Side-chain replacements in an antibody Fv designed against an HPt domain-containing protein

The target was an HPt domain-containing protein from Thalassotalea: MEHLNTQIISEYTKALGKDVFLQTIDLYEQQAATYFTHLAEAVAKADYHAWQQHCHIMKSAAGNVGLNSLHQLLGSVEYSKDDFSQLNNELLKMRELHQLSLVELKKWLA

The starting Fv, numbered sequentially along each chain, was: VH: EVQLVESGGGLVQPGGSLRLSCAASGFNIAIFDMHWVRQSPGKGLEWVARIWRFPTDTRYADSVKGRFTISADTSKNTAYLQMNSLRAEDTAIYYCSRAFFLGIGLPEYWGQGTLVTVSS VL: DIQMTQSPILLSASVGDRVTITCRASQDIDGDLAWYQQRTNGSPRLLIYSDSFLPSGVPSRFSGSRSGTDFTLTISSLQPEDIADYYCQQYKSDPVTFGAGTKVEIK

Every structure and binding outcome described here was computed, and none was measured.

The first candidate combined heavy-chain I31Y and L102Y, a large downgrade to predicted binding. I31 had rested against target V20, and L102 against target T24, A61 and V65. With both tyrosines, the Fv could not be placed reliably, so contacts could not explain the loss. The starting sequence remained the working design.

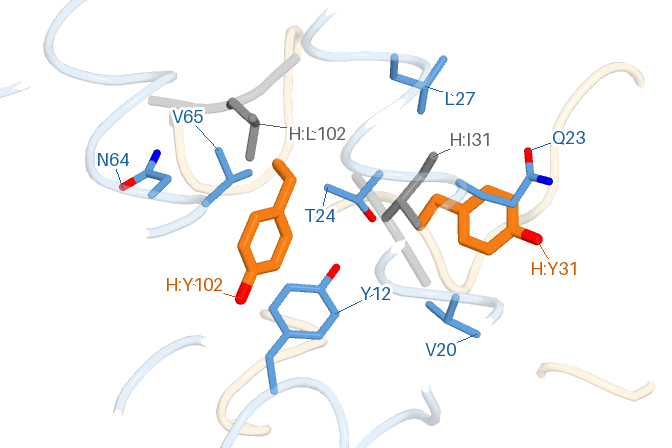
Heavy-chain I31Y and L102Y, with old side chains gray, new ones orange, and target residues including V20, T24 and V65 blue. These views use one predicted model apiece and draw its polar contacts as dashes; the text counts only contacts that most of the models share.

With heavy-chain L102A alone, predicted binding underperformed the working design. Alanine touched target A61 and N64 and made a backbone hydrogen bond to S60, but lost T24 and V65. A methyl group was probably too small to cover this largely nonpolar patch.

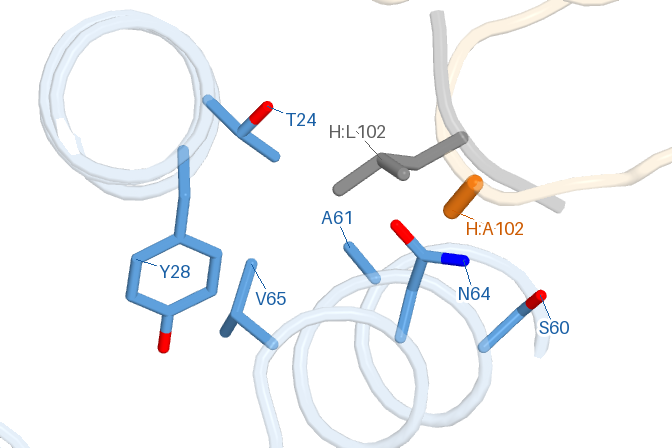
Heavy-chain L102A among target T24, S60, A61, N64 and V65.

Predicted affinity following light-chain G31I turned out much higher. Glycine had only grazed target Q53, whereas isoleucine lay against Q52, Q53 and H56. Neighbouring light-chain D30 gained a hydrogen bond to target Q52, although it also approached the like-charged E78. Even polar residues offer carbon surfaces for packing, which the new side chain apparently used. G31I was carried forward.

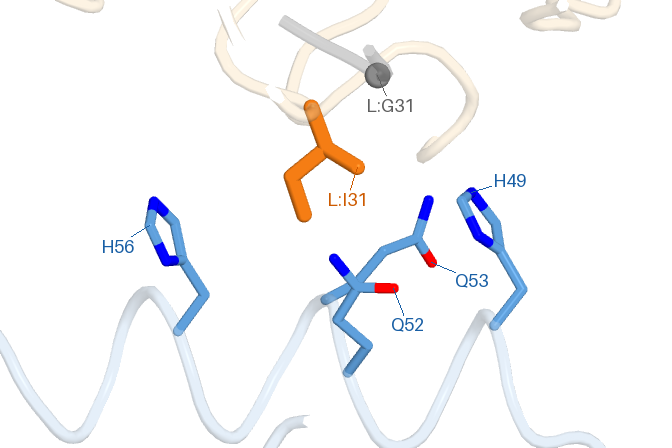
Light-chain G31I beside target Q52, Q53 and H56.

Modelled binding with heavy-chain F54G and light-chain I31G trailed far behind that of the working design. The first replacement removed a ring from target E11, Y12 and A15, and the second undid the packing just gained. That reversion alone could plausibly account for the decline.

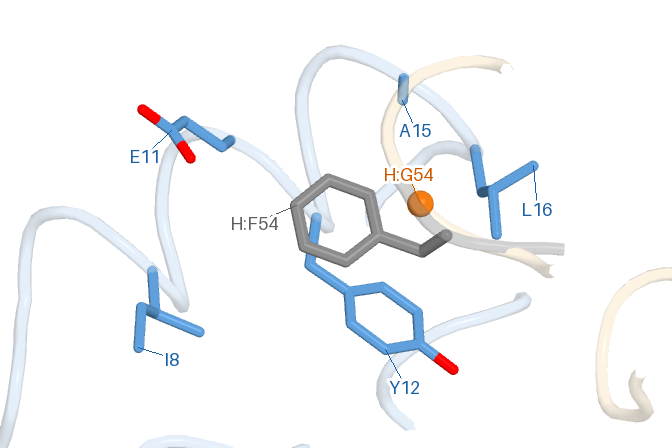
Heavy-chain F54G near target E11, Y12, A15 and L16.

Pairing heavy-chain I31R with F54L severely hurt predicted binding. I31 had lightly touched target V20, Q23, T24 and L27, while F54 had covered target E11, Y12 and A15. No dependable arrangement emerged for the new complex, leaving the cause unresolved.

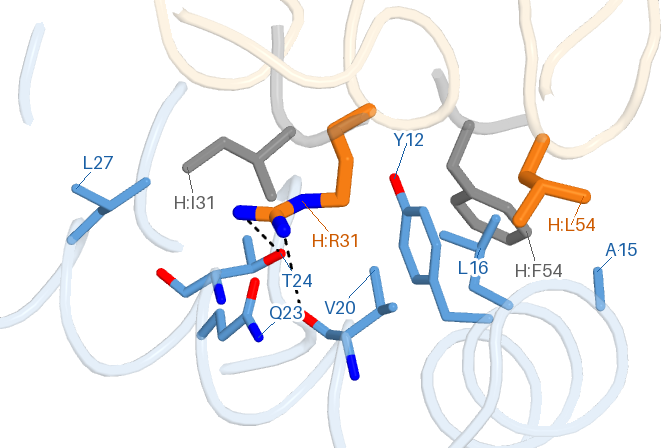
Heavy-chain I31R and F54L with target Y12, A15, V20 and Q23.

Heavy-chain R53I with F54I amounted to a downgrade in computed binding. I53 settled against target L16, which the arginine had only brushed, but I54 kept just target Y12 among the ring's former partners. The effects of the two branched side chains could not be separated.

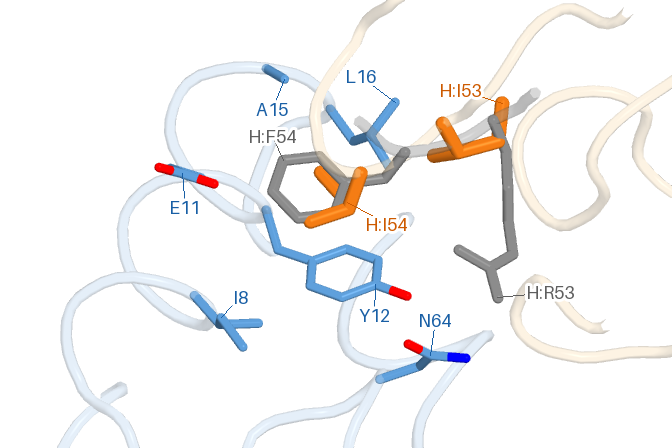
Heavy-chain R53I and F54I facing target E11, Y12, A15 and L16.

The candidate carrying heavy-chain T56L and light-chain F53L outperformed the working design in predicted binding. Heavy-chain L56 turned a glancing contact with target L16 into hydrophobic packing. Light-chain L53 kept target H54 and exchanged H38 for Q53, to which light-chain D51 now hydrogen-bonded. Either leucine may have supplied the gain, and both were retained.

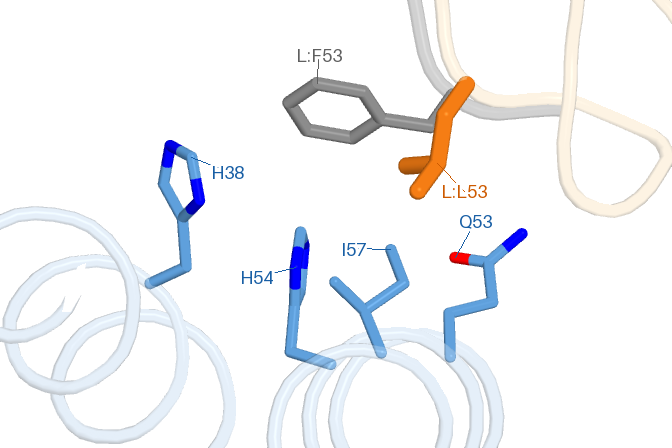
Light-chain F53L beside target H38, Q53 and H54.

After heavy-chain L102N and light-chain S50W, expected affinity proved much lower. Asparagine stayed against target S60 and A61 but gave up Y28, N64 and V65. Tryptophan preserved the backbone hydrogen bond to target Q53 and reached H56 and I57, while heavy-chain I104 lost target I57. A polar amide probably suited the leucine's site poorly, although the bulky tryptophan may have contributed.

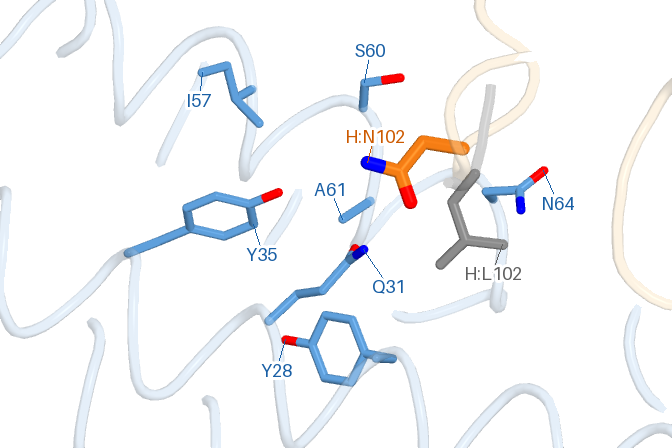
Heavy-chain L102N among target Y28, S60, A61 and N64.

Predicted binding with heavy-chain F54G and P107L surpassed that of the working design. Glycine surrendered the ring's contacts with target I8, E11 and Y12, and neither proline nor leucine at 107 touched the target consistently. Heavy-chain L102 gained a backbone hydrogen bond to target N64. Altered loop conformations may have mattered, since the contacts offered little explanation. Both replacements entered the working design.

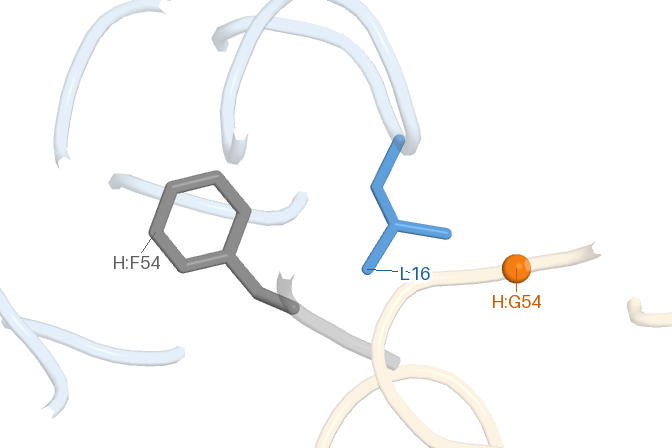
Heavy-chain F54G near target L16, with the previous binder superimposed on the new pose.

The heavy-chain L102Q replacement greatly hurt modelled binding. Leucine had fitted against target A61, N64 and V65, with backbone hydrogen bonds to S60 and N64. Glutamine retained only the bond to N64. Because it came alone, this replacement gave the clearest sign that the site preferred a nonpolar side chain.

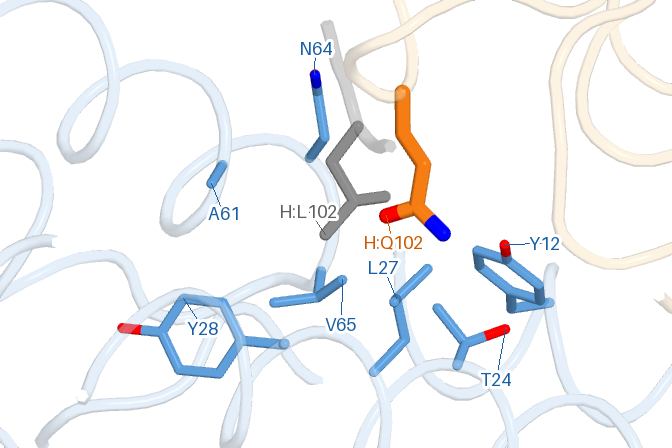
Heavy-chain L102Q among target A61, N64 and V65.

Heavy-chain A30I with I104Q was essentially neutral for predicted binding and was not kept. Isoleucine at 30 made fuller contact with target L16 and V20, while position 104 only skimmed target N64 before and after. The extra nonpolar contact brought no evident net benefit.

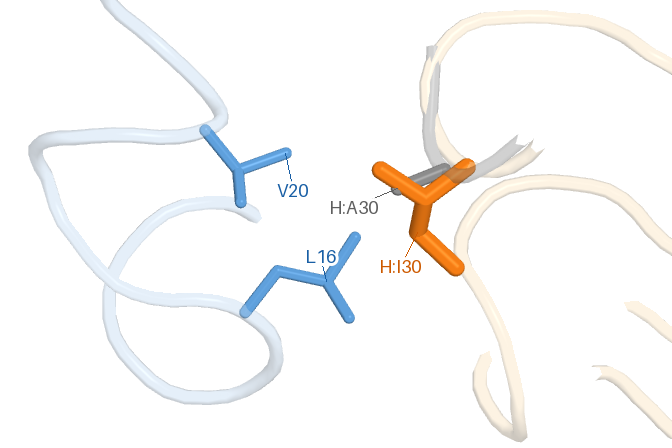
Heavy-chain A30I beside target L16 and V20.

The candidate with heavy-chain R53V and L102A underperformed the working design in computed binding. Valine lost the arginine's packing against target Y12 and scarcely reached L16. Alanine kept only the backbone hydrogen bond to target N64. The result agreed with the earlier alanine candidate, though both shortened side chains may have contributed.

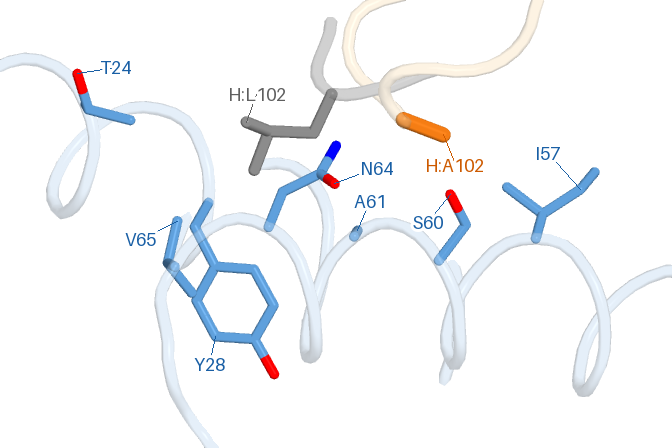
Heavy-chain L102A with target S60, A61, N64 and V65.

Predicted affinity following heavy-chain R53L and L102Y came out lower. The new leucine held target L16 but lost Y12. Tyrosine lay against target Y35, I57, S60 and A61, giving up packing with N64 and V65 and the backbone bond to S60. Its wider reach apparently did not offset what the pair had lost.

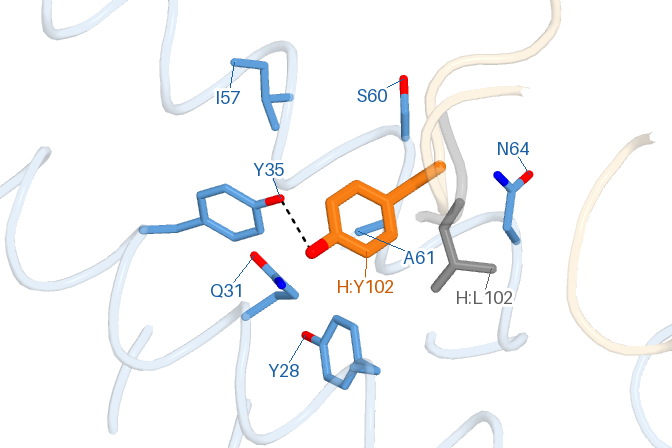
Heavy-chain L102Y among target Y35, I57, S60 and A61.

Modelled binding by the light-chain L53N candidate trailed that of the working design. Leucine had pressed against target Q53 and H54, whereas asparagine made only faint contact with them and with I57. Although these partners could form hydrogen bonds, the position seemed better served by nonpolar packing.

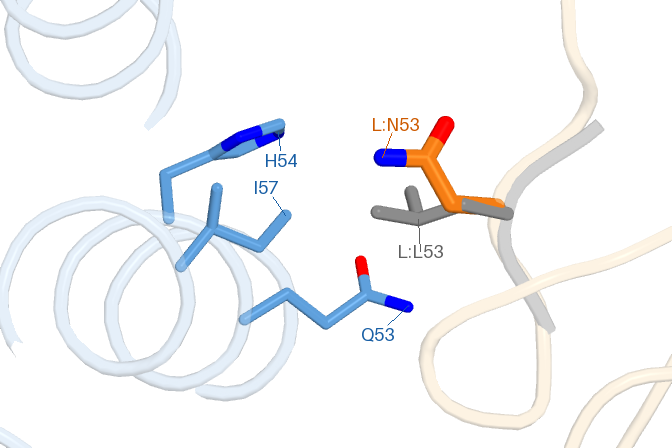
Light-chain L53N beside target Q53, H54 and I57.

The light-chain S50A replacement made little difference to predicted binding and was not adopted. The hydrogen bond to target Q53 came from the backbone and survived, which probably explained why the serine hydroxyl was dispensable.

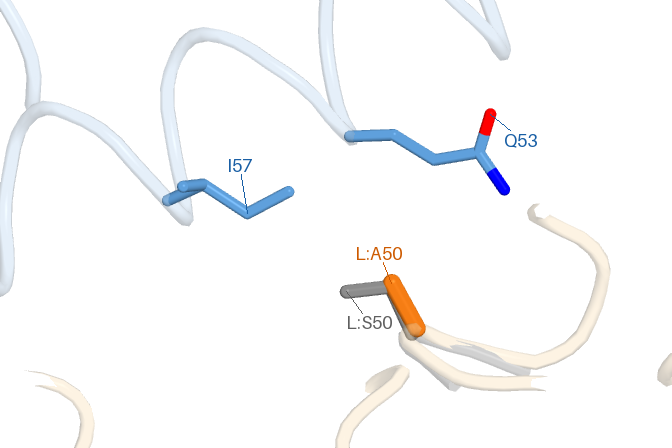
Light-chain S50A near target Q53 and I57.

Heavy-chain I31R with F32R represented a large downgrade to expected binding. The arginines still touched target Q23 and L27, respectively, but position 31 lost target T24. Elsewhere, heavy-chain F101 also lost T24, and heavy-chain L102 moved onto it, leaving target A61 and its bond to S60. Two long, charged side chains may have unsettled the neighbouring hydrophobic loop.

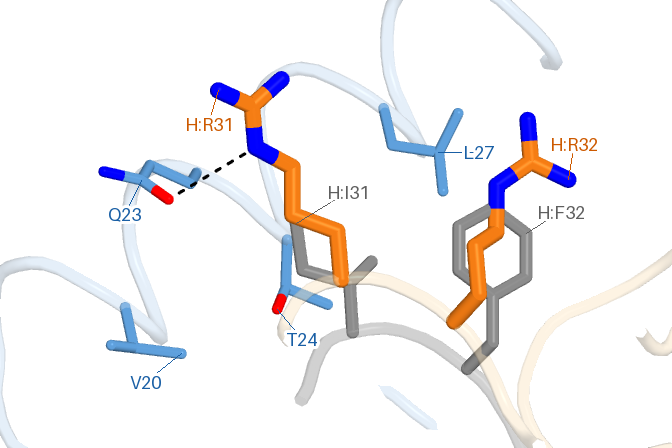
Heavy-chain I31R and F32R facing target V20, Q23, T24 and L27.

With heavy-chain A30T and I31Y, predicted binding roughly paralleled that of the working design, and neither replacement was kept. Threonine packed against target V20, and tyrosine added V20 and L27 to the isoleucine's contacts with Q23 and T24. However, heavy-chain F32 lost target L27 and heavy-chain L102 lost its bond to target S60, so gains and losses may have cancelled.

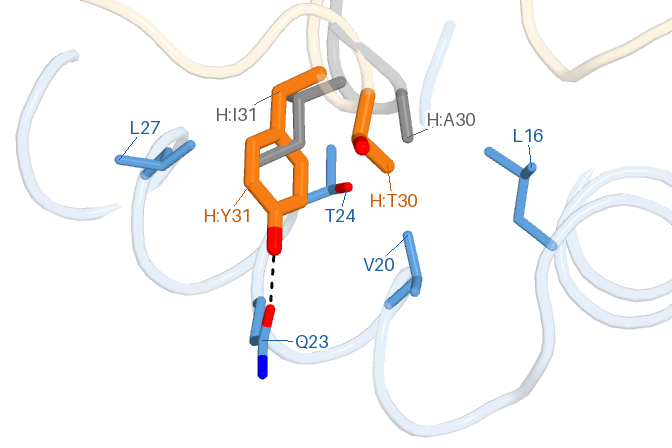
Heavy-chain A30T and I31Y beside target V20, Q23, T24 and L27.

The best design overall carried heavy-chain F54G, T56L and P107L with light-chain G31I and F53L. It was predicted to bind far better than the starting Fv, through a confidently modelled interface.

Its sequence was: VH: EVQLVESGGGLVQPGGSLRLSCAASGFNIAIFDMHWVRQSPGKGLEWVARIWRGPLDTRYADSVKGRFTISADTSKNTAYLQMNSLRAEDTAIYYCSRAFFLGIGLLEYWGQGTLVTVSS VL: DIQMTQSPILLSASVGDRVTITCRASQDIDIDLAWYQQRTNGSPRLLIYSDSLLPSGVPSRFSGSRSGTDFTLTISSLQPEDIADYYCQQYKSDPVTFGAGTKVEIK

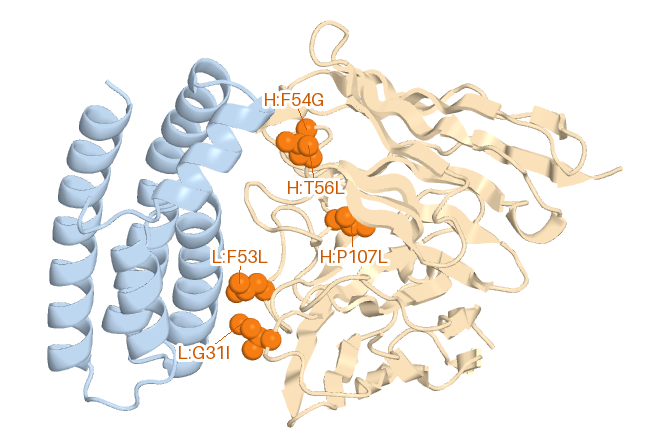
The whole final complex, with the target pale blue, the binder pale orange and side chains differing from the start as orange spheres.

Taken together, the predictions favored a hydrophobic centre, with heavy-chain F101 against target T24, L27, Y28 and Q31, and heavy-chain L102 against target A61, N64 and V65. F101 was never varied, but every candidate that replaced L102 fared worse, with alanine and glutamine each unfavorable alone. In the light chain, they favored aliphatic side chains at 31 and 53, covering target Q53, H54 and H56 amid hydrogen bonds from light-chain D32, D51, S52 and the backbone of position 50.

Around this centre, the best model placed heavy-chain I31 and F32 along target Q23, T24 and L27, and heavy-chain R53 against target Y12 and L16, although these positions were tested only in paired replacements. The ring at heavy-chain 54 was dispensable, at least alongside P107L, and added bulk at heavy-chain 30 brought no clear gain. The predictions argued against small or polar residues at heavy-chain 102, glycine at light-chain 31, asparagine at light-chain 53, and paired arginines at heavy-chain 31 and 32.